# Designing a minibinder for a Streptomyces DUF4913 protein

How does a small protein grip a surface that is part grease and part charge? On this DUF4913 domain-containing protein from Streptomyces, leucines, valines and aromatic rings lie alongside arginines and acidic residues. A binder has to cover nonpolar surface without stranding charged groups away from water or a partner.

Target sequence: MDELAGEPLTEEDYASVLAAAKTLSGRYRSGWTLNEALARWRLVVKDVEAGFDTQWIWEYHNELACRDWLAEAWPILSARVRAVRQPFLDTWDDRFIAATAPMRQTPAVSGRRDRWWHGRYPRVVTGDPSEDLPAPWSPAPTFIEDD

Starting binder, 89 residues: MSDERRERRRALGAEALRRLRRNSDEYSDDMKALALALARGEAGEVAERLDRFDARPDLTEAEMDFLGAVYKSGLYRDEYLAVREARDQ

Here is the predicted structure of the unmutated complex.
């Protein structure tokens, strides 16, 4: 059994979680916490897997901001908190990669080109098939019916 | 608090009960207690229980879906952050 996964977090571990949330609250107006950012990333990935709704196409990169938060938070977290949460992050990163395709050019969103998730777009979309797609979403995603 | 926000909290509480009924065998006792606190609209307890879940690396898929819904609602966010800041004394 992985003893680290079964061990309760210490006061220092909790402090690192609070420190990440405090440090990043001014940058991400949401004031996210670690568990919220992880839960939001899972939900975004599930939405992308099911077919991203083109009604929200211009909010796509805003939806990915929870993953920006996670990348900035990770070095602030204690080693134990990282160890406990890394398998979850890896799982959902892998699923996002599988559900998306790479863009030829990374958009200049937040100016963070090392943030690989912004350089990918949904393979499958729903909504209005006549809607213009962002130029970097090429070749065009497969369109499916929402219901 | 606005009437709209109060109604949204009631709706989240009703959804929490529906999820508890559907997923009780996948919810820990702590998650069940959160769902009941949401159903009762007990903001202080909701906030304290949300804070406790940061230490839970073994949440089930159903538990993560439920927490995601609660967090995305934003309905208890100020109370949750207040609990964490009070602990940071």
């Amino acid at each position: 059994m992985d003893e680290l996964a079964g061990e309760p977090l210490t006061e220092e571990d909790y402090a690192s979680v609070l420190a990440a949330a405090k440090t990043l609250s001014g940058r991400y107006r949401s004031g996210w916490t670690l568990n919220e950012a992880l839960a939001r990333w899972r939900l975004v990935v599930k939405d992308v897997e099911a077919g991203f709704d083109t009604q929200w196409i211009w909010e796509y990169h805003n939806e990915l901001a929870c993953r920006d938060w996670l990348a900035e938070a990770w070095p602030i977290l204690s080693a134990r908190v990282r160890a406990v949460r890394q398998p979850f992050l890896d799982t959902w990163d892998d699923r996002f990669i599988a559900a998306t395709a790479p863009m030829r050019q990374t958009p200049a969103v937040s100016g963070r080109r090392d943030r690989w998730w912004h350089g990918r777009y949904p393979r499958v979309v729903t909504g209005d098939p006549s809607e213009d797609l962002p130029a970097p979403w090429s070749p065009a995603p497969t369109f499916i019916e929402d219901d | 608090m606005s009437d709209e926000r109060r109604e949204r909290r009631r709706a989240l509480g009703a959804e929490a009960l529906r999820r508890l009924r559907r997923n009780s065998d996948e919810y820990s006792d702590d998650m069940k207690a959160l769902a009941l606190a949401l159903a009762r609209g007990e903001a202080g307890e909701v906030a304290e229980r949300l804070d406790r879940f940061d230490a839970r690396p073994d949440l089930t898929e159903a538990e993560m879906d439920f927490l995601g819904a609660v967090y995305k609602s934003g309905l208890y966010r100020d109370e949750y952050l207040a609990v964490r800041e009070a602990r940071d004394q």

Every structure and binding change here is a computer model's prediction, not an experimental observation. Each mutant makes replacements in the best design so far and is compared with it.

1. Q: Briefly: A55I/M64L and binding? A: Predicted to impair it, so the starting design stays. In the binder's loop, Ile55 keeps alanine's contact with target Tyr14 and adds Leu9 and Val81. On binder helix 4, Leu64 keeps target Phe88 but trades Leu38 and Ala39 for Arg42. Reaching more nonpolar residues is no guarantee of improvement, though either replacement could be responsible.

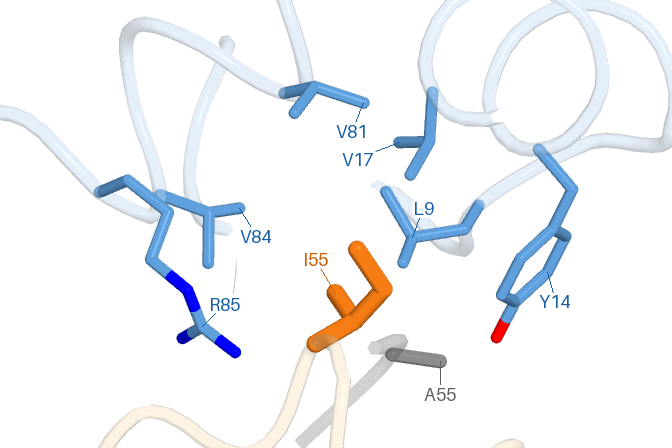
A55I, with the old side chain gray, the new one orange and target residues, including Leu9, Tyr14 and Val81, blue. Only one of the repeated predictions is pictured each time, with dashes for its possible hydrogen bonds; some don't hold up in repeat predictions, and the text doesn't count them.

2. Q: So if I introduce R19Q/F53L/M64L, does binding go down? A: No, predicted binding rises sharply, and all three replacements carry forward. On binder helix 3, Phe53 only grazes target Asn35, whereas Leu53 makes a backbone hydrogen bond to it. Binder Leu64 leaves target Leu38 and Ala39 for Asn35, keeping Phe88. Binder position 19, on helix 1, has no lasting contact either way. The leucines may seat the binder better around Asn35, but no replacement is tested alone.

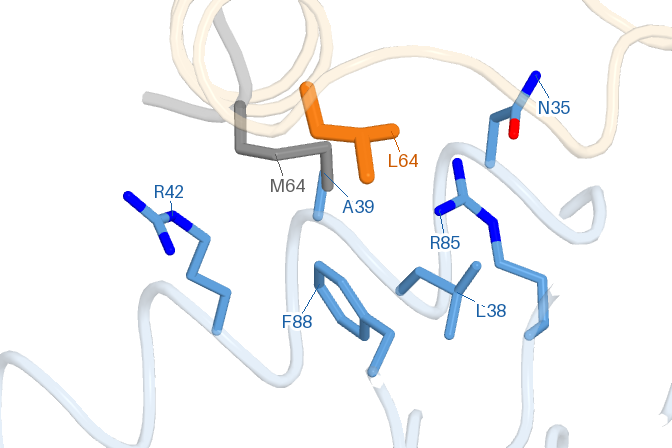
M64L with target Asn35, Leu38, Ala39 and Phe88.

3. Q: May I ask whether D58G/Y71F/K72V reduces the binder's hold? A: Yes, the modelled hold is much reduced. On binder helix 4, Phe71 still meets target Glu36, while position 72 switches from target Leu43 to Arg40. Loop position 58 remains marginal, but its neighbour Pro57 loses target Val17. Glycine may loosen the loop, and removing a hydroxyl and a charge may suit this partly polar surface poorly.

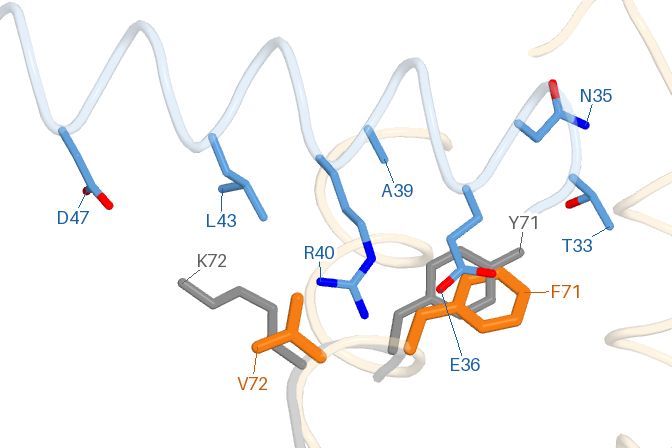
Y71F/K72V with target Glu36, Arg40 and Leu43.

4. Q: True or false: L53A/P57N makes a weaker binder. A: True, it is predicted to be far weaker. Binder Ala53 retains the backbone bond to target Asn35. Binder Pro57, however, nestles among target Leu9, Tyr14, Val17 and Val81 and bonds through its backbone to Arg85, while Asn57 keeps only Leu9. A polar amide is probably a poor substitute for proline's ring in this greasy pocket.

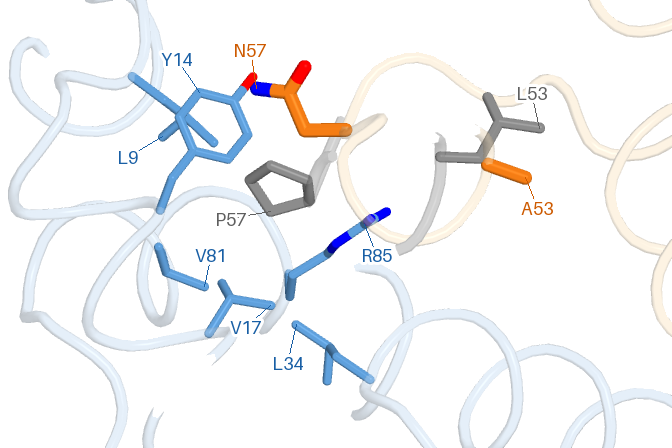
L53A/P57N with target Leu9, Tyr14, Val17 and Val81.

5. Q: Is binding better after D54N/A55N/L64M, or not? A: Not. It is computed to be much worse. Binder Asn55 loses target Tyr14, and binder Pro57 loses target Val17. The restored Met64 exchanges target Asn35 for Leu38 and Ala39. New links from binder Asn54 to target Asn35 and binder Lys72 to target Asp47 apparently cannot offset the disturbed packing.

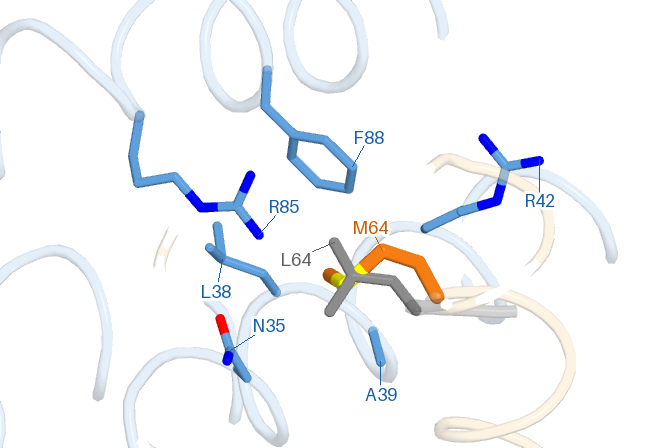
L64M with target Asn35, Leu38, Ala39 and Phe88.

6. Q: Is P57I/Y71F expected to enhance or reduce affinity? A: Expected to reduce it greatly. Binder Ile57 gains target Val84 but gives up Tyr14 and Val17, and binder Ala55 slips off target Leu18. Binder Phe71 still rests against target Glu36. Isoleucine is amply hydrophobic, so proline's shape and rigidity may matter, although the missing tyrosine hydroxyl could contribute too.

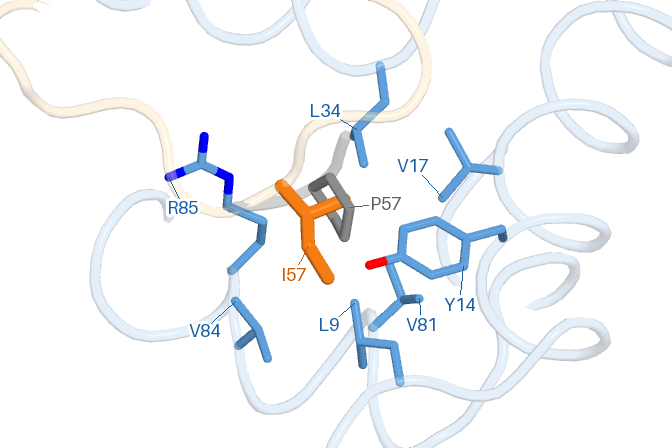
P57I with target Leu9, Tyr14, Val17, Val81 and Val84.

7. Q: Briefly: Y71H/D88Q and binding? A: Predicted to impair it severely. Binder His71 touches target Glu36 as tyrosine does, and Gln88 on binder helix 5 stays peripheral. Elsewhere, binder Ala55 and Pro57 lose target Leu18 and Val17, respectively. Contacts at the replaced positions do not explain the drop.

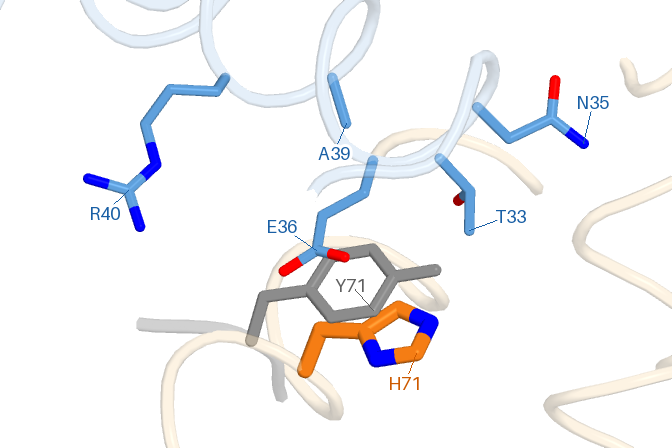
Y71H with target Glu36, Ala39 and Arg40.

8. Q: So if I introduce L64I/R77H, does binding go down? A: Yes, modelled binding drops steeply. Arg77 on binder helix 5 forms a salt bridge with target Glu36 and a hydrogen bond to the Ser30 backbone. Shorter, mostly neutral histidine merely leans on Ser30. Binder Ile64 also trades target Asn35 for Ala39. Losing arginine's bonds plausibly outweighs any relief of repulsion from nearby target Arg40.

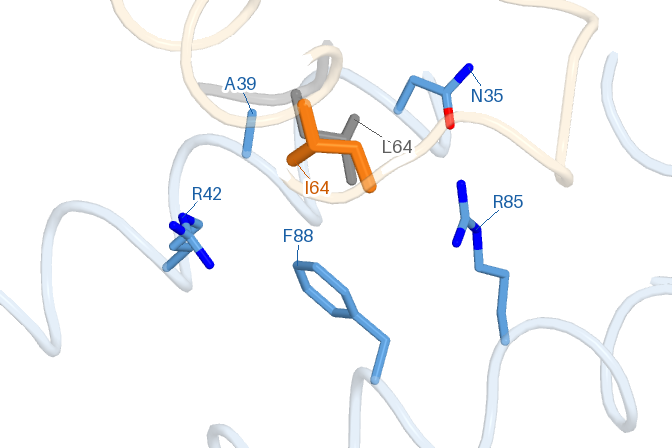
L64I with target Asn35, Ala39 and Phe88.

9. Q: If you don't mind my asking, does R56L/R84H loosen the binder's hold? A: Yes, the predicted hold is far looser. Before replacement, the backbone of binder Arg56 bonds to target Asn35, and Arg84 on binder helix 5 bonds to the backbone of target Gly31. The mutant cannot be placed reliably, so blaming the loss of those bonds is only a guess.

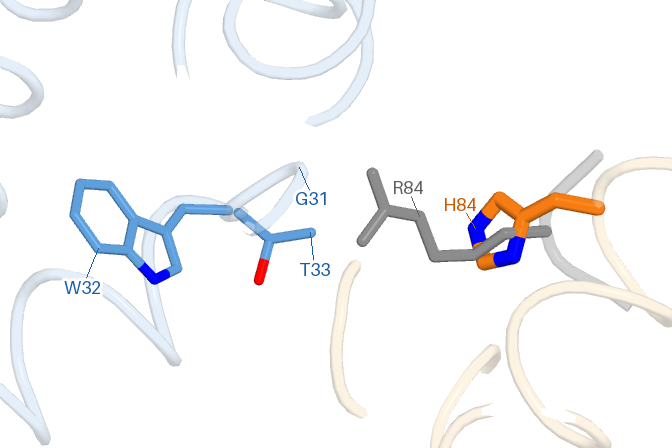
R84H laid onto the earlier design's pose, with target Gly31, Trp32 and Thr33.

10. Q: True or false: L53F/A55V weakens binding. A: True, and greatly so in the model. Binder Phe53 keeps the backbone bond to target Asn35. Binder Val55 holds target Tyr14 but moves from Leu18 to Val17, while binder Pro57 loses target Tyr14, Val17 and Val81. Extra bulk at either position may lever proline out of its pocket.

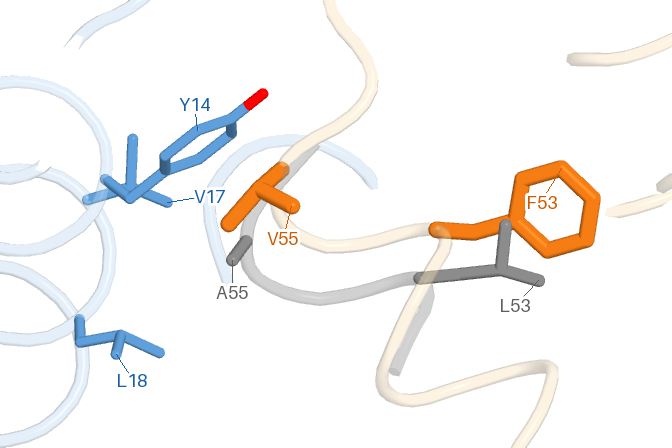
L53F/A55V with target Tyr14, Val17 and Leu18.

11. Q: Is binding better after F66L/V83A, or not? A: Better, yes, by prediction, and both replacements carry forward. Neither binder position, on helices 4 and 5 respectively, touches the target consistently before or after. Yet binder Glu61 gains a hydrogen bond to target Trp92, and binder Tyr71 a backbone bond to target Arg40, while binder Asp65 stops packing against target Arg42. The smaller side chains may act indirectly, letting the helices settle differently.

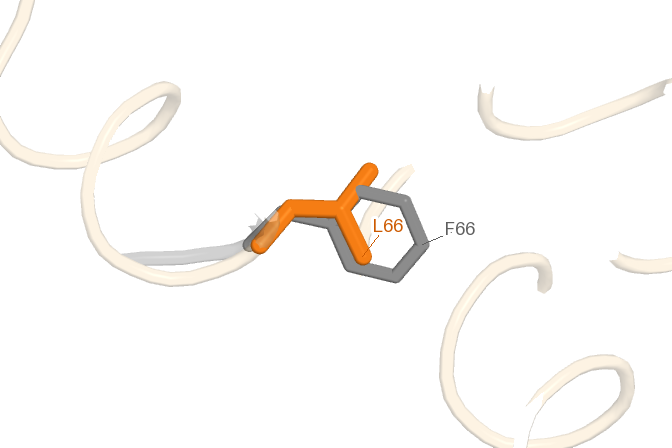
F66L, with no target residue close enough to be drawn.

12. Q: Is E61L/G68S/R87E expected to enhance or reduce affinity? A: Expected to reduce it sharply. On binder helix 4, Leu61 keeps target Phe88 but forfeits glutamate's salt bridge to Arg42 and hydrogen bond to Trp92. Binder Ser68 presses on target Leu43, binder Glu87 loses a faint touch on target Leu18, and binder Ala55 leaves target Tyr14 and Leu18. The missing carboxylate is a likely contributor.

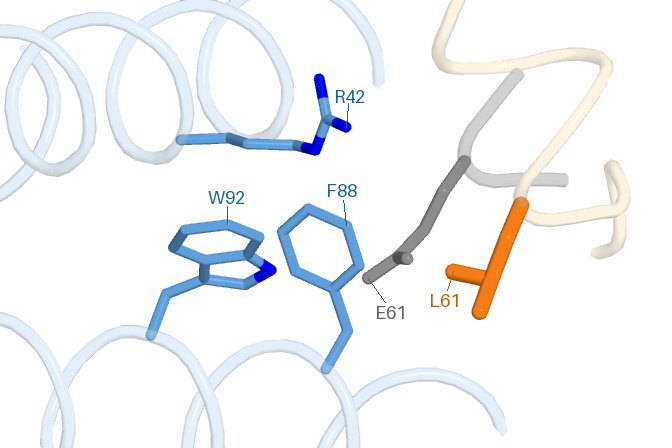
E61L with target Arg42, Phe88 and Trp92.

13. Q: Briefly: D58N/E61R and binding? A: Computed to impair it badly. In the best design so far, binder Asp58 lies against target Leu9, and binder Glu61 pairs with target Arg42. No trustworthy arrangement emerges for the mutant, but putting a positive charge opposite Arg42 would plausibly turn attraction into repulsion.

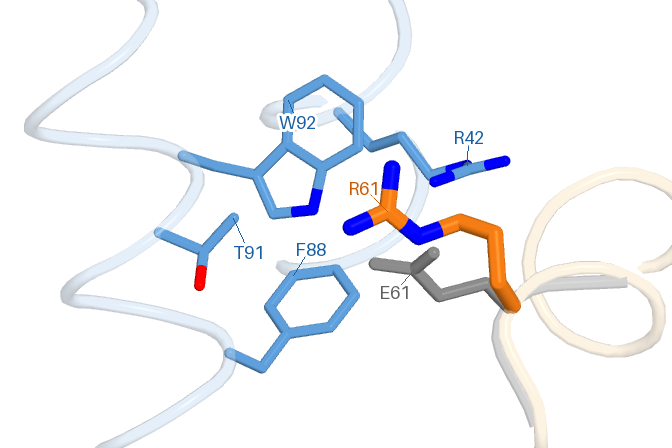
E61R laid onto the earlier design's pose, with target Arg42, Phe88 and Trp92.

14. Q: So if I introduce Y71G/R77Y, does binding go down? A: Yes, predicted binding falls a long way. Both binder positions lose target Glu36, and the binder shifts. Its Gly71 bonds to target Trp32, and its Tyr77 finds target Ala21, Gly31 and Trp32. Meanwhile the binder's Ala55 loses target Leu18, and its Pro57 loses target Leu9 and Tyr14. The original pair probably helps keep the whole interface aligned.

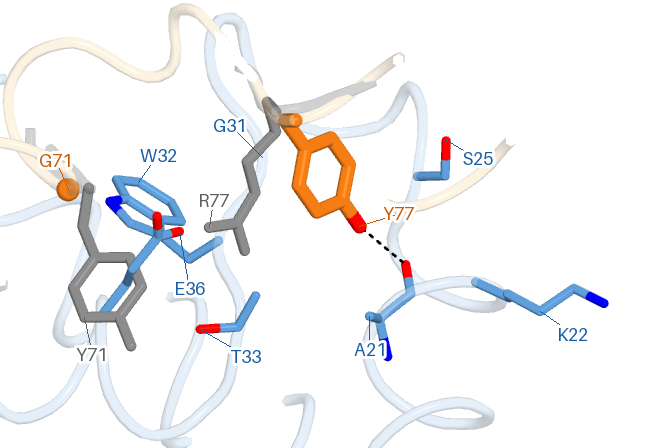
Y71G/R77Y with the old binder laid onto the new pose, beside target Ala21, Gly31, Trp32 and Glu36.

15. Q: May I ask whether R56H/E61R/R77M reduces the binder's hold? A: Yes, the computed hold is greatly reduced. The original binder residues bond to target Asn35, Arg42 and Glu36, respectively, and the mutant's placement is too uncertain to assign contacts. Reversing one salt-bridging charge while removing another is a plausible cause.

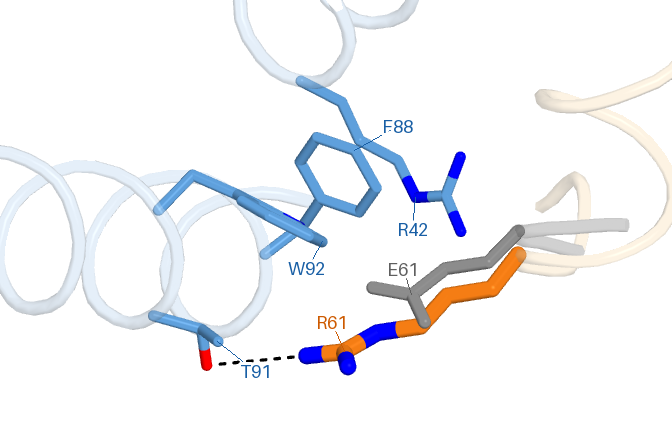
E61R with target Arg42, Phe88, Thr91 and Trp92.

16. Q: True or false: D54L/R56P makes a weaker binder. A: True, far weaker in the prediction. Binder Asp54 normally sits against target Thr33, and the backbone of binder Arg56 bonds to target Asn35. Proline restricts the backbone and lacks an amide hydrogen, while leucine brings grease to a polar spot. Either could hurt, but there is no dependable mutant complex to inspect.

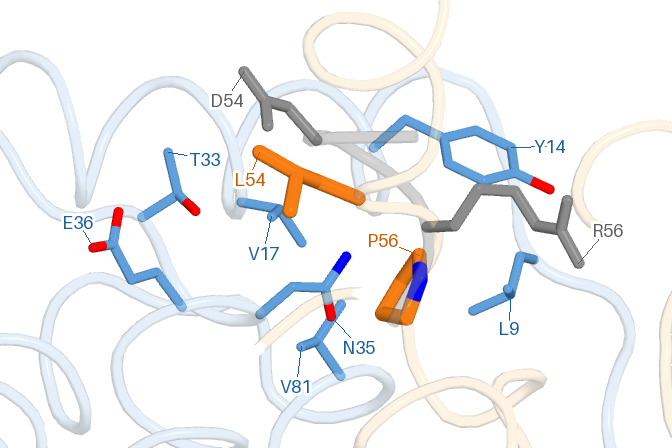
D54L/R56P laid onto the earlier design's pose, with target Tyr14, Thr33 and Asn35.

17. Q: Is binding better after L53S/R84N/R87Y, or not? A: Not. It is modelled as much worse. Binder Ser53 preserves the backbone bond to target Asn35, and binder Tyr87 makes fuller contact with target Leu18. However, binder Asn84 lacks arginine's bond to target Gly31, perhaps for want of reach, and binder Ala55 loses target Tyr14.

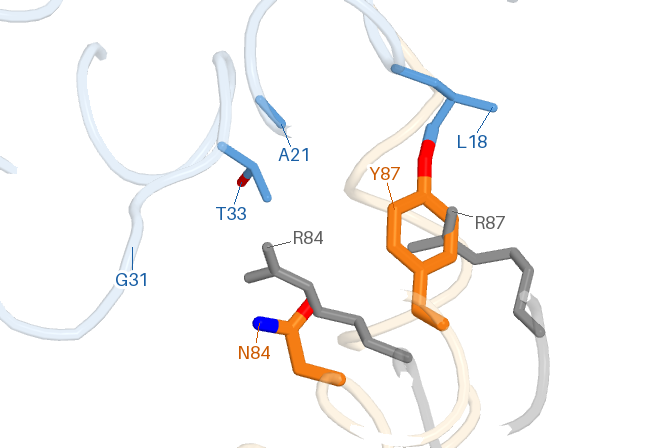
R84N/R87Y with target Leu18, Ala21, Gly31 and Thr33.

18. Q: Is A55F/L67S/G68M expected to enhance or reduce affinity? A: Expected to reduce it heavily. Binder Phe55 meets target Tyr14 and Leu18 just as alanine does, and binder Ser67 loses a glancing contact with target Asn35. Binder Met68 now lies against target Ala39 and Arg40. Its bulk may disturb that region, since binder Tyr71 and Arg77 lose their respective bonds to target Arg40 and Glu36.

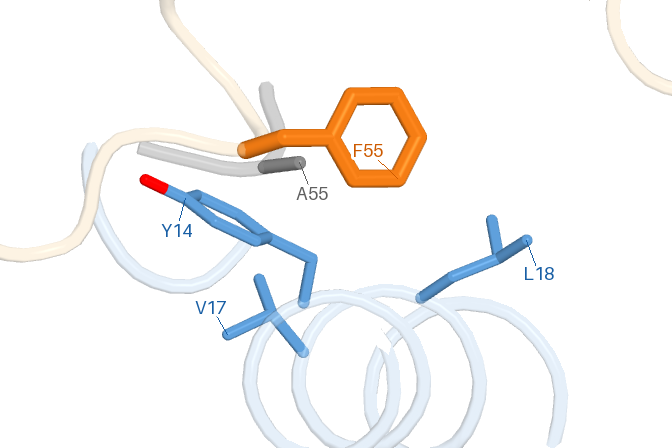
A55F with target Tyr14, Val17 and Leu18.

19. Q: Briefly: D54A/L64E and binding? A: Predicted to impair it severely. Binder Asp54 contacts target Thr33, and binder Leu64 covers target Asn35 and Phe88. The mutant's binding geometry is unresolved, but burying a charge against Phe88 would probably be costly, and trimming position 54 may add to the loss.

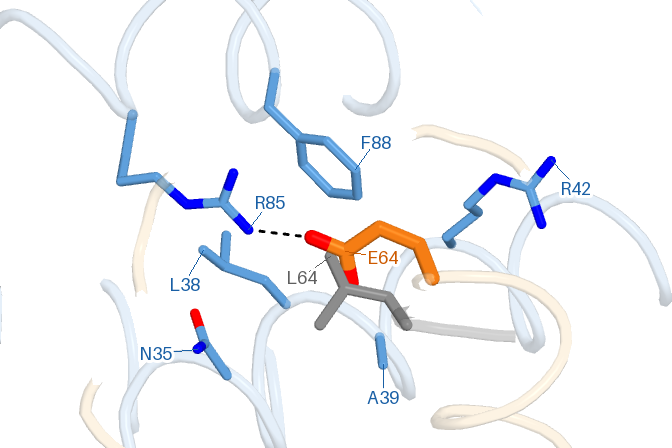
L64E with target Asn35, Arg42 and Phe88.

The best design overall carries R19Q/F53L/M64L/F66L/V83A, from mutants 2 and 11. It is predicted to bind far better than the starting design, and its interface is modelled with confidence.

Final sequence: MSDERRERRRALGAEALRQLRRNSDEYSDDMKALALALARGEAGEVAERLDRLDARPDLTEAELDLLGAVYKSGLYRDEYLAAREARDQ

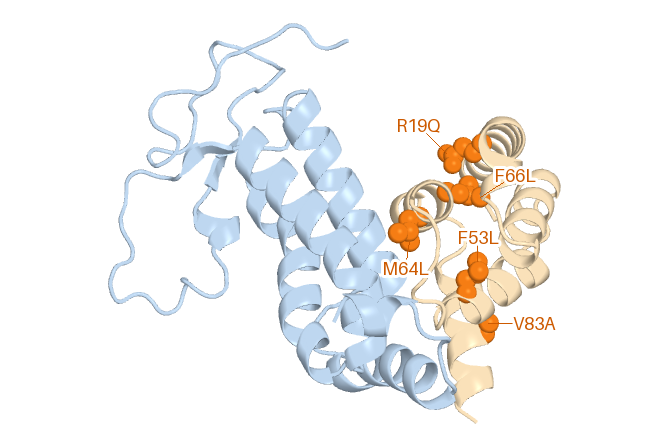
The whole final complex, with the target pale blue, the binder pale orange and side chains that differ from the start as orange spheres.

So what does this target want? Every mutant combines replacements, so preferences at single positions are inferences. In the binder's loop, the predictions favor compact nonpolar residues: Ala55 against target Tyr14 and Leu18, and Pro57 among target Leu9, Tyr14, Val17 and Val81. Backbone hydrogen bonds to target Asn35 and Arg85 secure this stretch.

On binder helix 4, they favor leucine at 64 against target Asn35 and Phe88, acidic residues at 61 and 65 facing the target's Arg42 and Lys46 patch, and tyrosine at 71 beside target Glu36. On binder helix 5, they favor long arginines at 77 and 84 to reach the target backbone at Ser30 and Gly31, with the former also pairing with Glu36.

The predictions argue against enlarging binder position 55 or 68, replacing the binder's Arg56 or Pro57, putting a charge at 64, or removing the charges at 61 and 77. They favor keeping those contacts intact while refining the scaffold behind them, as with the smaller Leu66 and Ala83 together.